# Redesigning a minibinder for elongation factor 1-beta

The surface this 92-residue minibinder covers is built mostly from beta strands and mixes charged with hydrophobic side chains. It belongs to elongation factor 1-beta from candidate division MSBL1, shown here as what may be a single domain. Every structure and outcome below comes from a prediction model, and no binding was measured.

Target sequence: MSEVAVTLQIMPDGTEIDLDKLEEKVKKAIEVESLKREPVAFGLESLRVITVIPDASGGTDKIEEKILAIDGVQNVKVTDVRRLL

Starting binder: GPFPLEEYRVVAADVIRDENGEPETVLLTLSPIADPDRIVRLVVADPGDPDWREVSGDSLDEESLDALLEQARDFPPEARAMAERYVAAARQ

The two are predicted to dock like this:
């Protein structure tokens, strides 16, 4: 089965967003292989998430839409897409 | 508990990159030795960067680190170097 690894950067609305809760919502919305917090500005962190999806899923649009629908998410950006064996 | 990598064969090691194209982590594609038709994935992150958290497992014990090094000999060169660095950092 052919799969694709997608790396996402998820920007919270602001520093008031509880990242522990946001991580739990992300894990419920998509399959998460791994994640980390990374500083992006003073006091503000983003979530960087690696997810694996079927190659037949038609690109990254669906997972981006799921993430954007989460309350507290300002933006999502795809930073790496990689076809797996 | 720790991921039992010694019970798996590494089928592939893929370097995942950041926005600047720099290597960030390695995604391992694994097949259990006991059930070779199955596929499992594992992200191997630098232990010196504790912010990465693996969903399927927390760490590798010594037997698993040995198994990773042994199999890393067959990785593409960049993935091999990253795996070697990961093992070295984990043993510090």
């Amino acid at each position: 089965m052919s799969e694709v690894a997608v790396t996402l950067q998820i920007m919270p609305d602001g520093t008031e967003i509880d990242l522990d809760k946001l991580e739990e919502k992300v894990k419920k919305a998509i399959e998460v292989e791994s994640l980390k917090r990374e500083p992006v500005a003073f006091g503000l962190e983003s979530l960087r998430v690696i997810t694996v999806i079927p190659d037949a899923s038609g690109g990254t649009d669906k997972i981006e839409e799921k993430i954007l629908a989460i309350d507290g998410v300002q933006n999502v950006k795809v930073t790496d897409v990689r076809r797996l064996l | 508990g720790p991921f039992p990598l010694e019970e798996y064969r590494v089928v592939a090691a893929d370097v995942i990159r950041d926005e600047n194209g720099e290597p960030e982590t390695v995604l391992l594609t694994l097949s259990p030795i006991a059930d070779p038709d199955r596929i499992v994935r594992l992200v191997v992150a630098d232990p010196g960067d504790p912010d990465w958290r693996e969903v399927s497992g927390d760490s590798l014990d010594e037997e698993s680190l040995d198994a990773l090094l042994e199999q890393a000999r067959d990785f593409p060169p960049e993935a091999r170097a990253m795996a070697e660095r990961y093992v070295a950092a984990a043993r510090q």

Mutations are always in the binder, and target residues are labelled as such. Each design is built on and compared with the baseline, the best design so far.

## Design 1

Q: On the binder's first strand, I16 rests against target I50 and D80, while R17 lies near the like charge of target R82. What does I16M+R17L do?

A: It gives a much poorer predicted binder. M16 touches target A5 and R82 instead, and L17 meets R82 and makes a backbone hydrogen bond to target D80. Removing the apparent repulsion is not enough, perhaps because position 16 leaves its original partners.

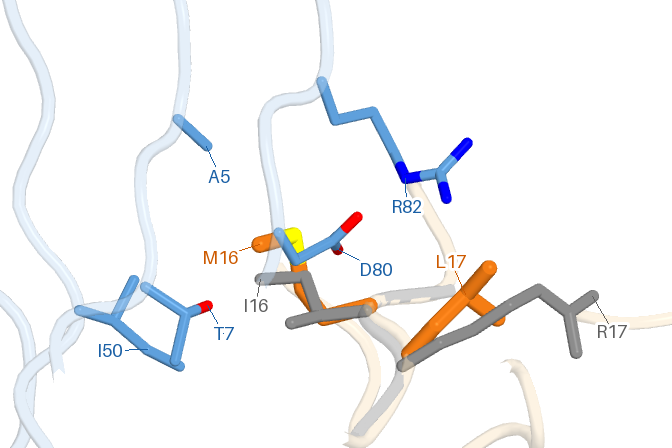
I16M+R17L near target A5, I50, D80 and R82, with old side chains gray, new ones orange and target residues blue. Each close-up shows one of several predicted models, with close polar atoms joined by dashes; a bond that most other predictions lack is treated as absent in the text.

## Design 2

Q: V15 makes a backbone hydrogen bond to target R82, and E19 pairs with target K77. Loop residue R53 pairs with target E23, while R53 and V55 bond to the backbone of target L35 and E33, respectively. How does V15S+E19H+R53S+V55M fare?

A: This is a far poorer predicted binder, which the model cannot place reliably. Removing the charges behind those salt bridges may contribute.

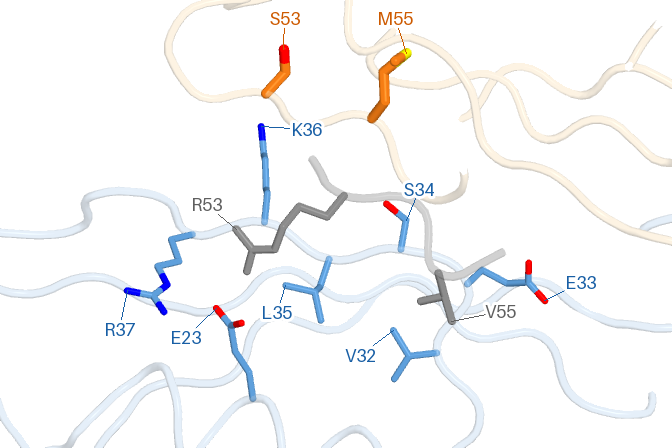
R53S+V55M overlaid on the baseline pose, near target E23, E33, S34 and L35.

## Design 3

Q: E24, on the second strand, forms salt bridges with target K36 and R48, and R53 forms one with target E23. What follows from E24G+R53L?

A: The result is a much poorer predicted binder. G24 has no lasting contact, and L53 only leans on target L35. Neither can pair with a charge, a likely cost even though V43 gains contact with target E33.

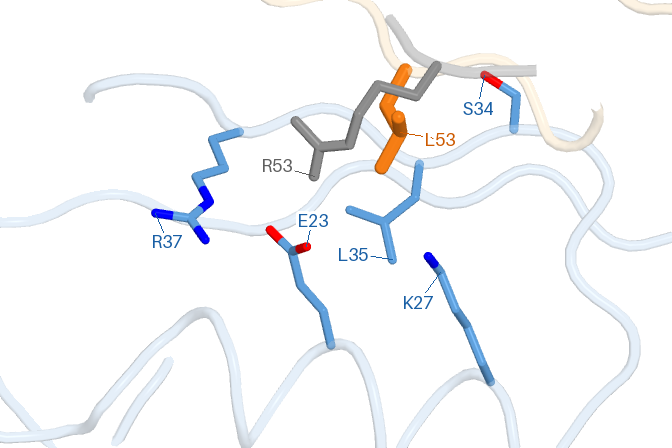
R53L near target E23, S34 and L35.

## Design 4

Q: W52 spreads across target S34, L35, K36, R48 and I50, and its neighbour R53 bonds to target E23, S34 and L35. What about W52D+R53I?

A: The pair makes a poorer predicted binder. Neither new residue stays in touch with the target. Aspartate might seem suited to the nearby positive charges, but probably cannot replace tryptophan's broad ring.

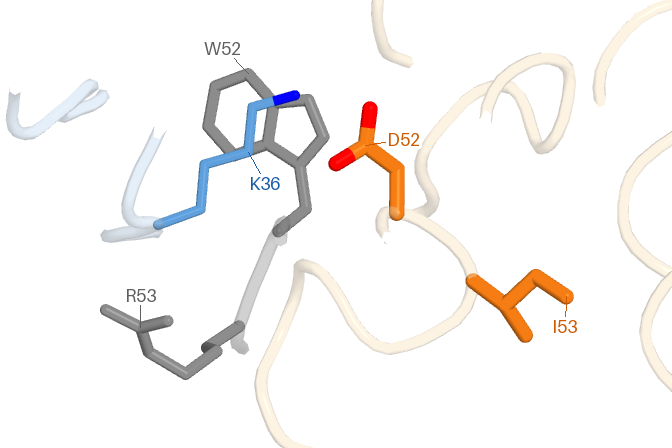
W52D+R53I near target K36, with the old binder overlaid on the new pose.

## Design 5

Q: V15 bonds through its backbone to target R82, and I16 contacts target I50 and D80. How does V15T+I16L compare?

A: Although both swaps roughly preserve size, it is a far poorer predicted binder, with no dependable placement. Added polarity at 15 or altered branching at 16 could disturb the strand, but the contacts give no clear explanation.

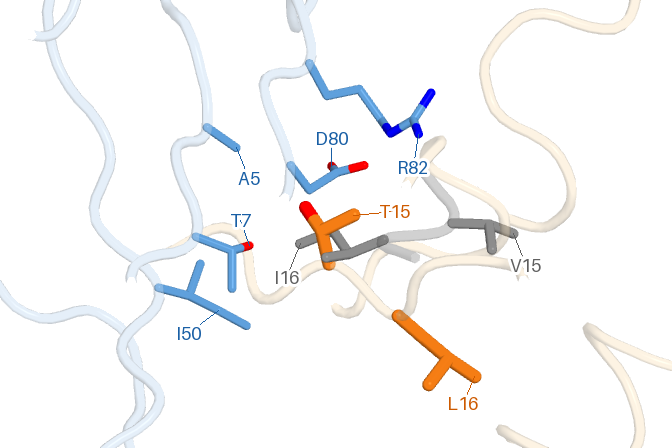
V15T+I16L overlaid on the baseline pose, near target I50, D80 and R82.

## Design 6

Q: T25 grazes target I50, and D51 grazes target L35 and K36. R41, on the third strand, pairs with target E3 and touches target L84, while R53 pairs with target E23. What does T25I+R41E+D51E+R53E do?

A: A much poorer predicted binder results, and its position is uncertain. Both arginines become acids where they faced target glutamates, so repulsion is a plausible cause.

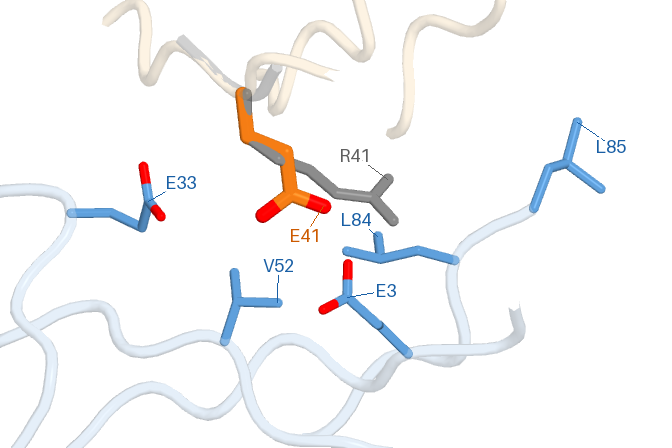
R41E overlaid on the baseline pose, near target E3, V52 and L84.

## Design 7

Q: I16 lies against target I50 and D80, while D51 only brushes target L35 and K36. What is the effect of I16T+D51T?

A: The design is a far poorer predicted binder, without a trustworthy docking position. Threonine keeps isoleucine's branching but is smaller and more polar, which may suit target I50 less well. The lost charge at 51 could also matter.

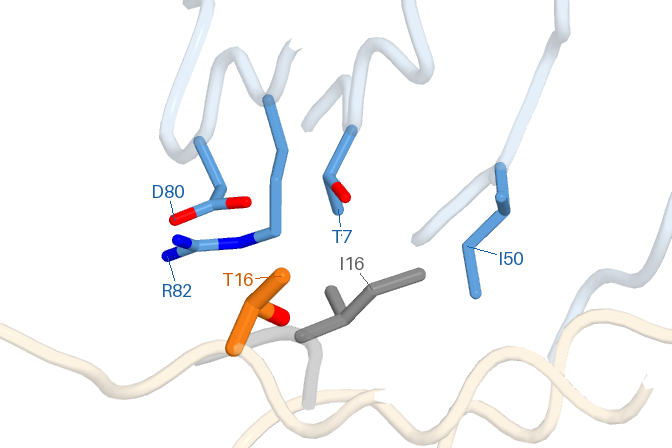
I16T overlaid on the baseline pose, near target I50, D80 and R82.

## Design 8

Q: E19 contacts target K77 and T79, T25 skims target I50, W52 covers the patch around target K36, and V55 bonds to the backbone of target E33. How does E19A+T25A+W52Y+V55G fare?

A: It is a poorer predicted binder. A19 keeps only T79, A25 has no steady partner, and G55 loses the backbone bond. Y52 reaches only K36, suggesting that its smaller ring cannot span the patch. Elsewhere, D51 gains a backbone bond with target R37 but nears the like charge of target E45, and R53 pairs with target D20.

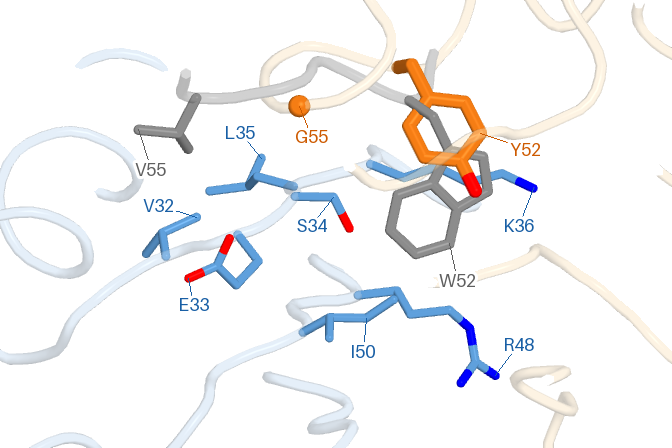
W52Y+V55G near target E33, S34, K36, R48 and I50.

## Design 9

Q: R41 and R53 form salt bridges with target E3 and E23, respectively. What happens with R41E+R53K?

A: The outcome is a much poorer predicted binder that the model cannot dock with confidence. Lysine preserves the charge at 53, so suspicion falls on an acid facing E3, although lysine may also miss arginine's reach and bonding geometry.

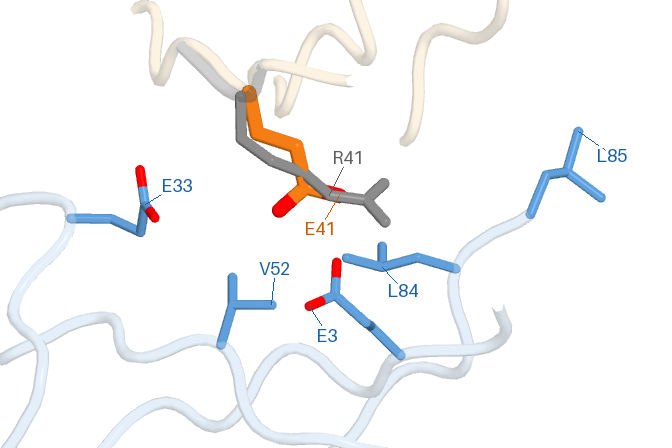
R41E overlaid on the baseline pose, near target E3, E33 and L84.

## Design 10

Q: I16 touches target I50 and D80, and D51 skims target L35 and K36. R53 and V55 bond along the target strand from E33 to L35. What does I16L+D51L+R53Y+V55I give?

A: It gives a poorer predicted binder, in a shifted pose. L16 touches target A5, I50 and R82, but the three new loop residues hold no steady contact, and R41 leaves target L84. Hydrophobic bulk apparently fails to replace the loop's polar bonds.

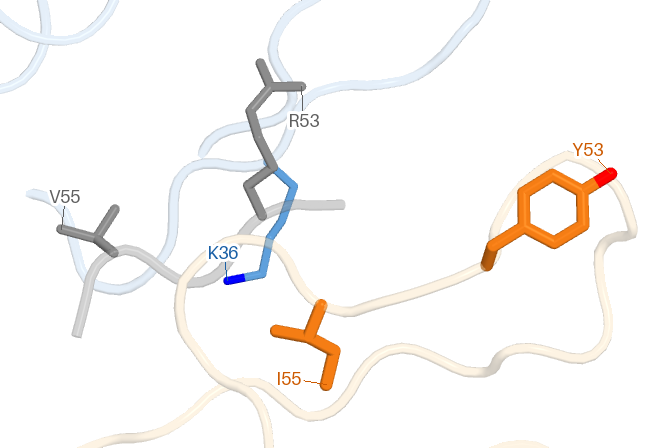
R53Y+V55I near target K36, with the old binder overlaid on the new pose.

## Design 11

Q: R17 sits near target R82, and E24 pairs with target K36 and R48. How does R17N+E24G compare?

A: This too is a far poorer predicted binder, with no reliable pose. As in design 3, glycine removes E24's charge and may loosen its strand, which could outweigh any relief of repulsion at 17.

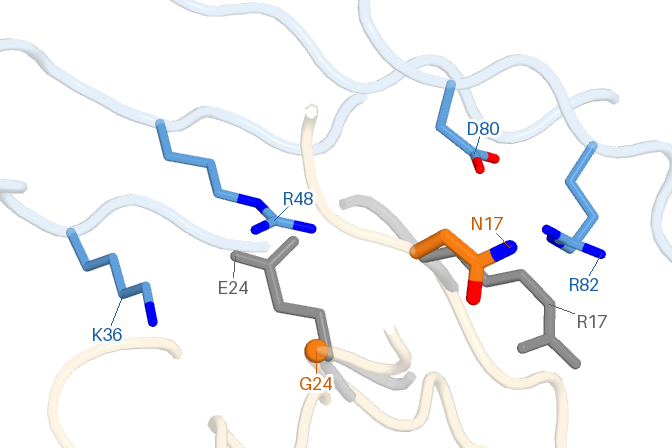
R17N+E24G near target K36, R48, D80 and R82.

## Design 12

Q: T25 lightly touches target I50, while R41 pairs with target E3 and lies against target L84. What follows from T25V+R41H?

A: The design is a better predicted binder and becomes the baseline. H41 hydrogen-bonds to E3 and meets target V52, so a formal salt bridge seems dispensable here. V25 still only grazes I50. Valine may suit that hydrophobic neighbour, but the contacts do not clearly explain the gain.

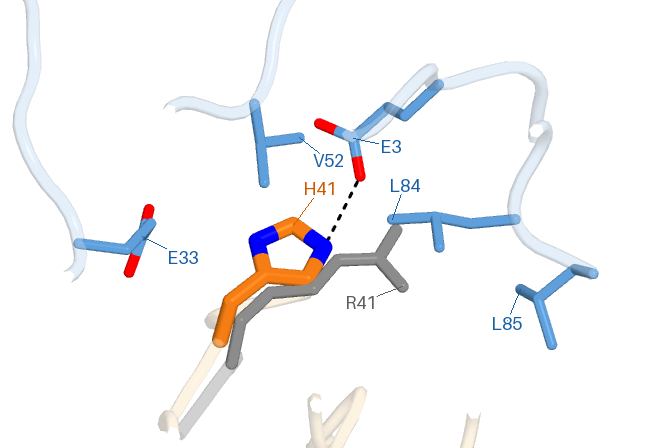
R41H near target E3, V52 and L84.

## Design 13

Q: R17 neighbours target R82, and loop residue I39 brushes target M1 and E3. W52 and R53 engage the strand around target L35. What does R17Q+I39M+W52A+R53S do?

A: It yields a much poorer predicted binder, whose placement is unresolved. Shortening both W52 and R53 probably removes much of the loop's grip.

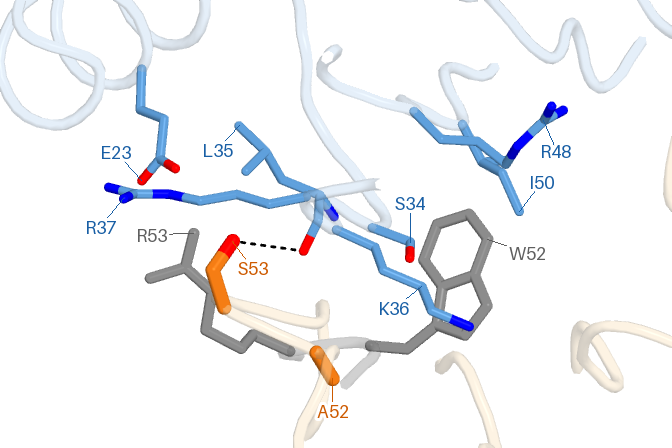
W52A+R53S overlaid on the baseline pose, near target E23, L35, K36, R48 and I50.

## Design 14

Q: H41 bonds to target E3 and touches target V52. V55 contacts target V32, E33 and S34, with a backbone bond to E33. How does H41R+V55G fare?

A: It is a comparable predicted binder, and the baseline stays. R41 regains the E3 salt bridge and target L84 while keeping V52, and G55 merely brushes E33. The changes may offset each other, or both may matter little.

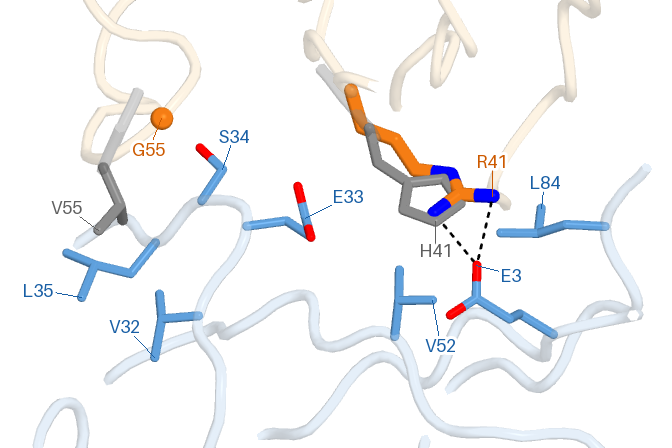
H41R+V55G near target E3, E33, V52 and L84.

## Design 15

Q: In this baseline, E19 pairs with target R48 and K77 and touches target T79. V55 lies along target V32, E33 and S34. What about E19A+V55G?

A: A better predicted binder emerges and takes over as the baseline. A19 keeps only T79, and G55 just skims E33. However, R17 gains a backbone bond to target D80, W52 reaches target V49, and E54 meets target K27. Smaller side chains may let their neighbours settle closer. Design 8 also carries both mutations, so its loss may stem from W52Y or T25A.

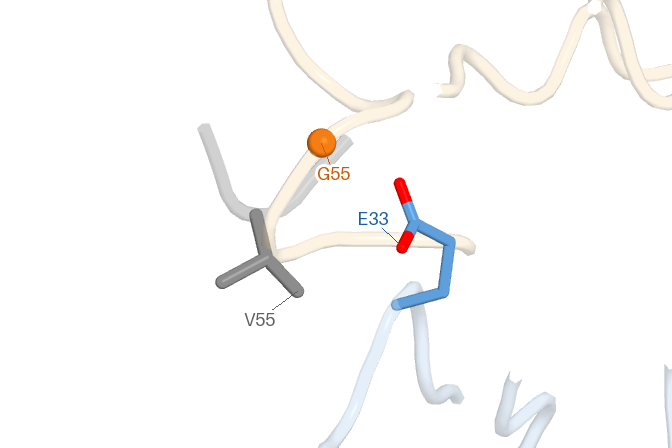
V55G near target E33, with the old binder overlaid on the new pose.

## Design 16

Q: H41 contacts target E3, E33 and V52, while W52 covers target S34, L35, K36, R48, V49 and I50. What is the effect of H41R+W52F?

A: The result is a far poorer predicted binder. R41 pairs with E3 and touches target L84, but F52 retains only K36, and I16 and R17 both lose target D80. This resembles tyrosine in design 8, making the smaller ring the likelier cause.

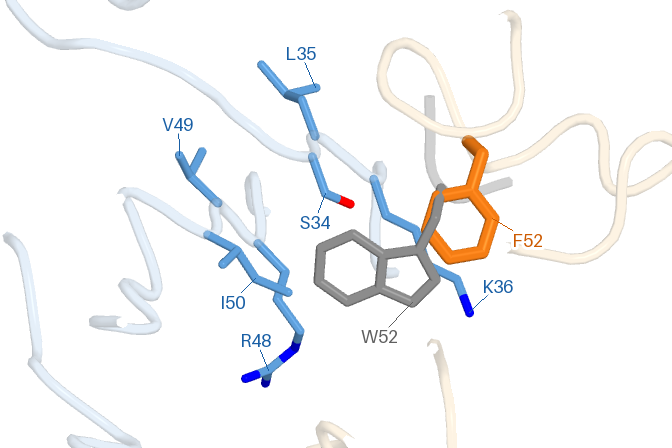
W52F near target S34, L35, K36, R48 and I50.

## Design 17

Q: I16 rests against target I50 and D80, and E24 pairs with target K36 and R48. How does I16L+E24K compare?

A: It is a much poorer predicted binder, and the model finds no convincing placement. Lysine at 24 would face positive charges and probably be repelled, though I16L may share the blame.

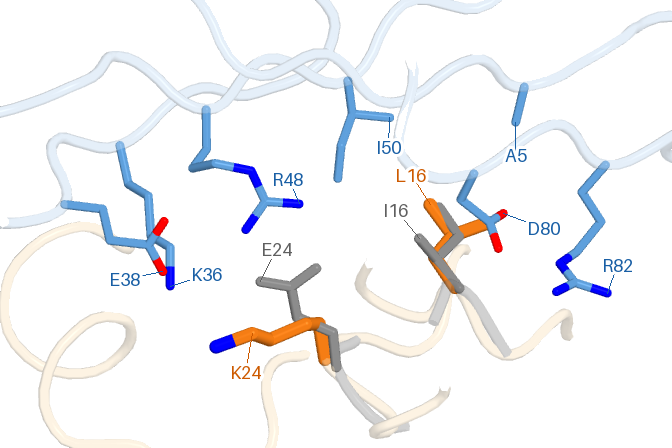
I16L+E24K overlaid on the baseline pose, near target K36, R48, I50 and D80.

## Design 18

Q: H41 contacts target E3, E33 and V52. E54 pairs with target K27 and touches target L35, G55 skims target E33, and R91, in the second helix, has no steady partner. What does H41R+E54N+G55V+R91Q do?

A: It makes a better predicted binder, which becomes the baseline. R41 pairs with E3 and touches target V52 and L84. N54 hydrogen-bonds to target S34, and V55 restores the backbone bond with E33 while contacting target K27 and V32. Q91 stays clear of the target. A better-seated loop may explain the gain, even though I16 trades target I50 and D80 for R82, and R17 loses its bond to D80.

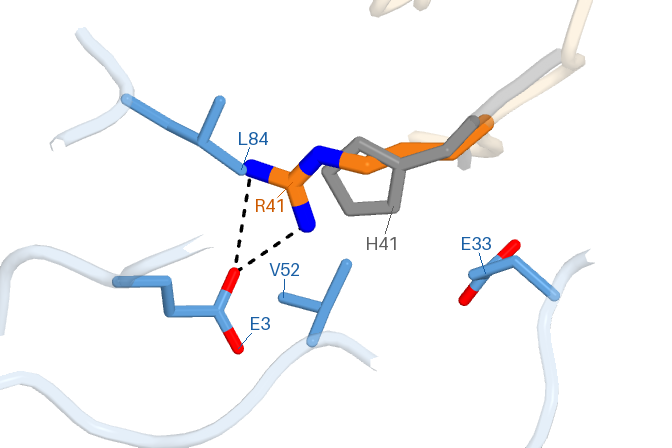
H41R near target E3, E33, V52 and L84.

## Design 19

Q: D14 touches target L84, V15 bonds to target R82, and R17 lies near that same arginine. R53 bonds to target E23, S34 and L35. What follows from D14E+V15S+R17W+R53Y?

A: This is a far poorer predicted binder, with no secure pose. Tyrosine cannot keep the E23 salt bridge, and serine and tryptophan may disrupt the first strand's fit.

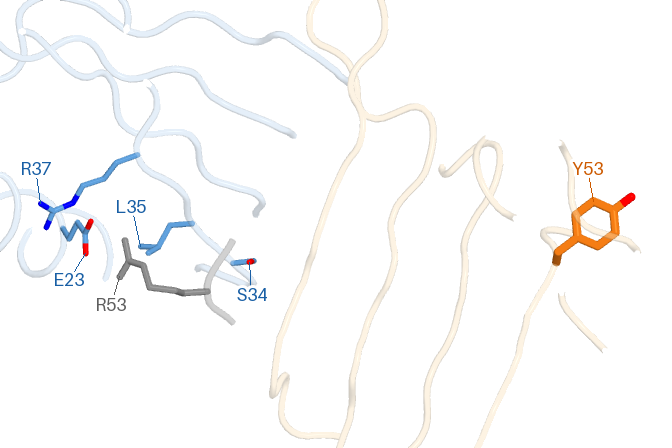
R53Y overlaid on the baseline pose, near target E23, S34, L35 and R37.

## What this target wants

Design 18 is the best overall, a far better predicted binder than the start, with a confidently modelled interface. Since positions 41 and 55 return to their original residues, its net mutations are E19A+T25V+E54N+R91Q.

Final binder: GPFPLEEYRVVAADVIRDANGEPEVVLLTLSPIADPDRIVRLVVADPGDPDWRNVSGDSLDEESLDALLEQARDFPPEARAMAERYVAAAQQ

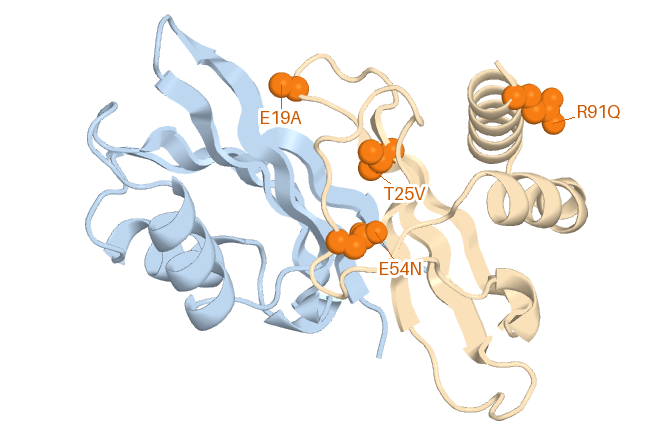
The final complex, with the target pale blue, the binder pale orange and side chains that differ from the start as orange spheres.

Every design combines mutations, so preferences at single positions are inferences. The predictions favor a binder loop laid along target E33 to K36, with tryptophan at 52 reaching target R48 and I50, and arginine at 53 pairing with target E23. Asparagine at 54 and valine at 55 add hydrogen bonds, though glycine at 55 can be tolerated.

They also favor glutamate at 24 facing target K36 and R48, arginine or histidine at 41 facing target E3, and the original V15 and I16 beside target R82. Alanine suffices at 19, and valine suits 25. Avoid smaller residues at 52, replacing R53, an acid at 41, and glycine or lysine at 24, all of which appear only in poorer predicted binders.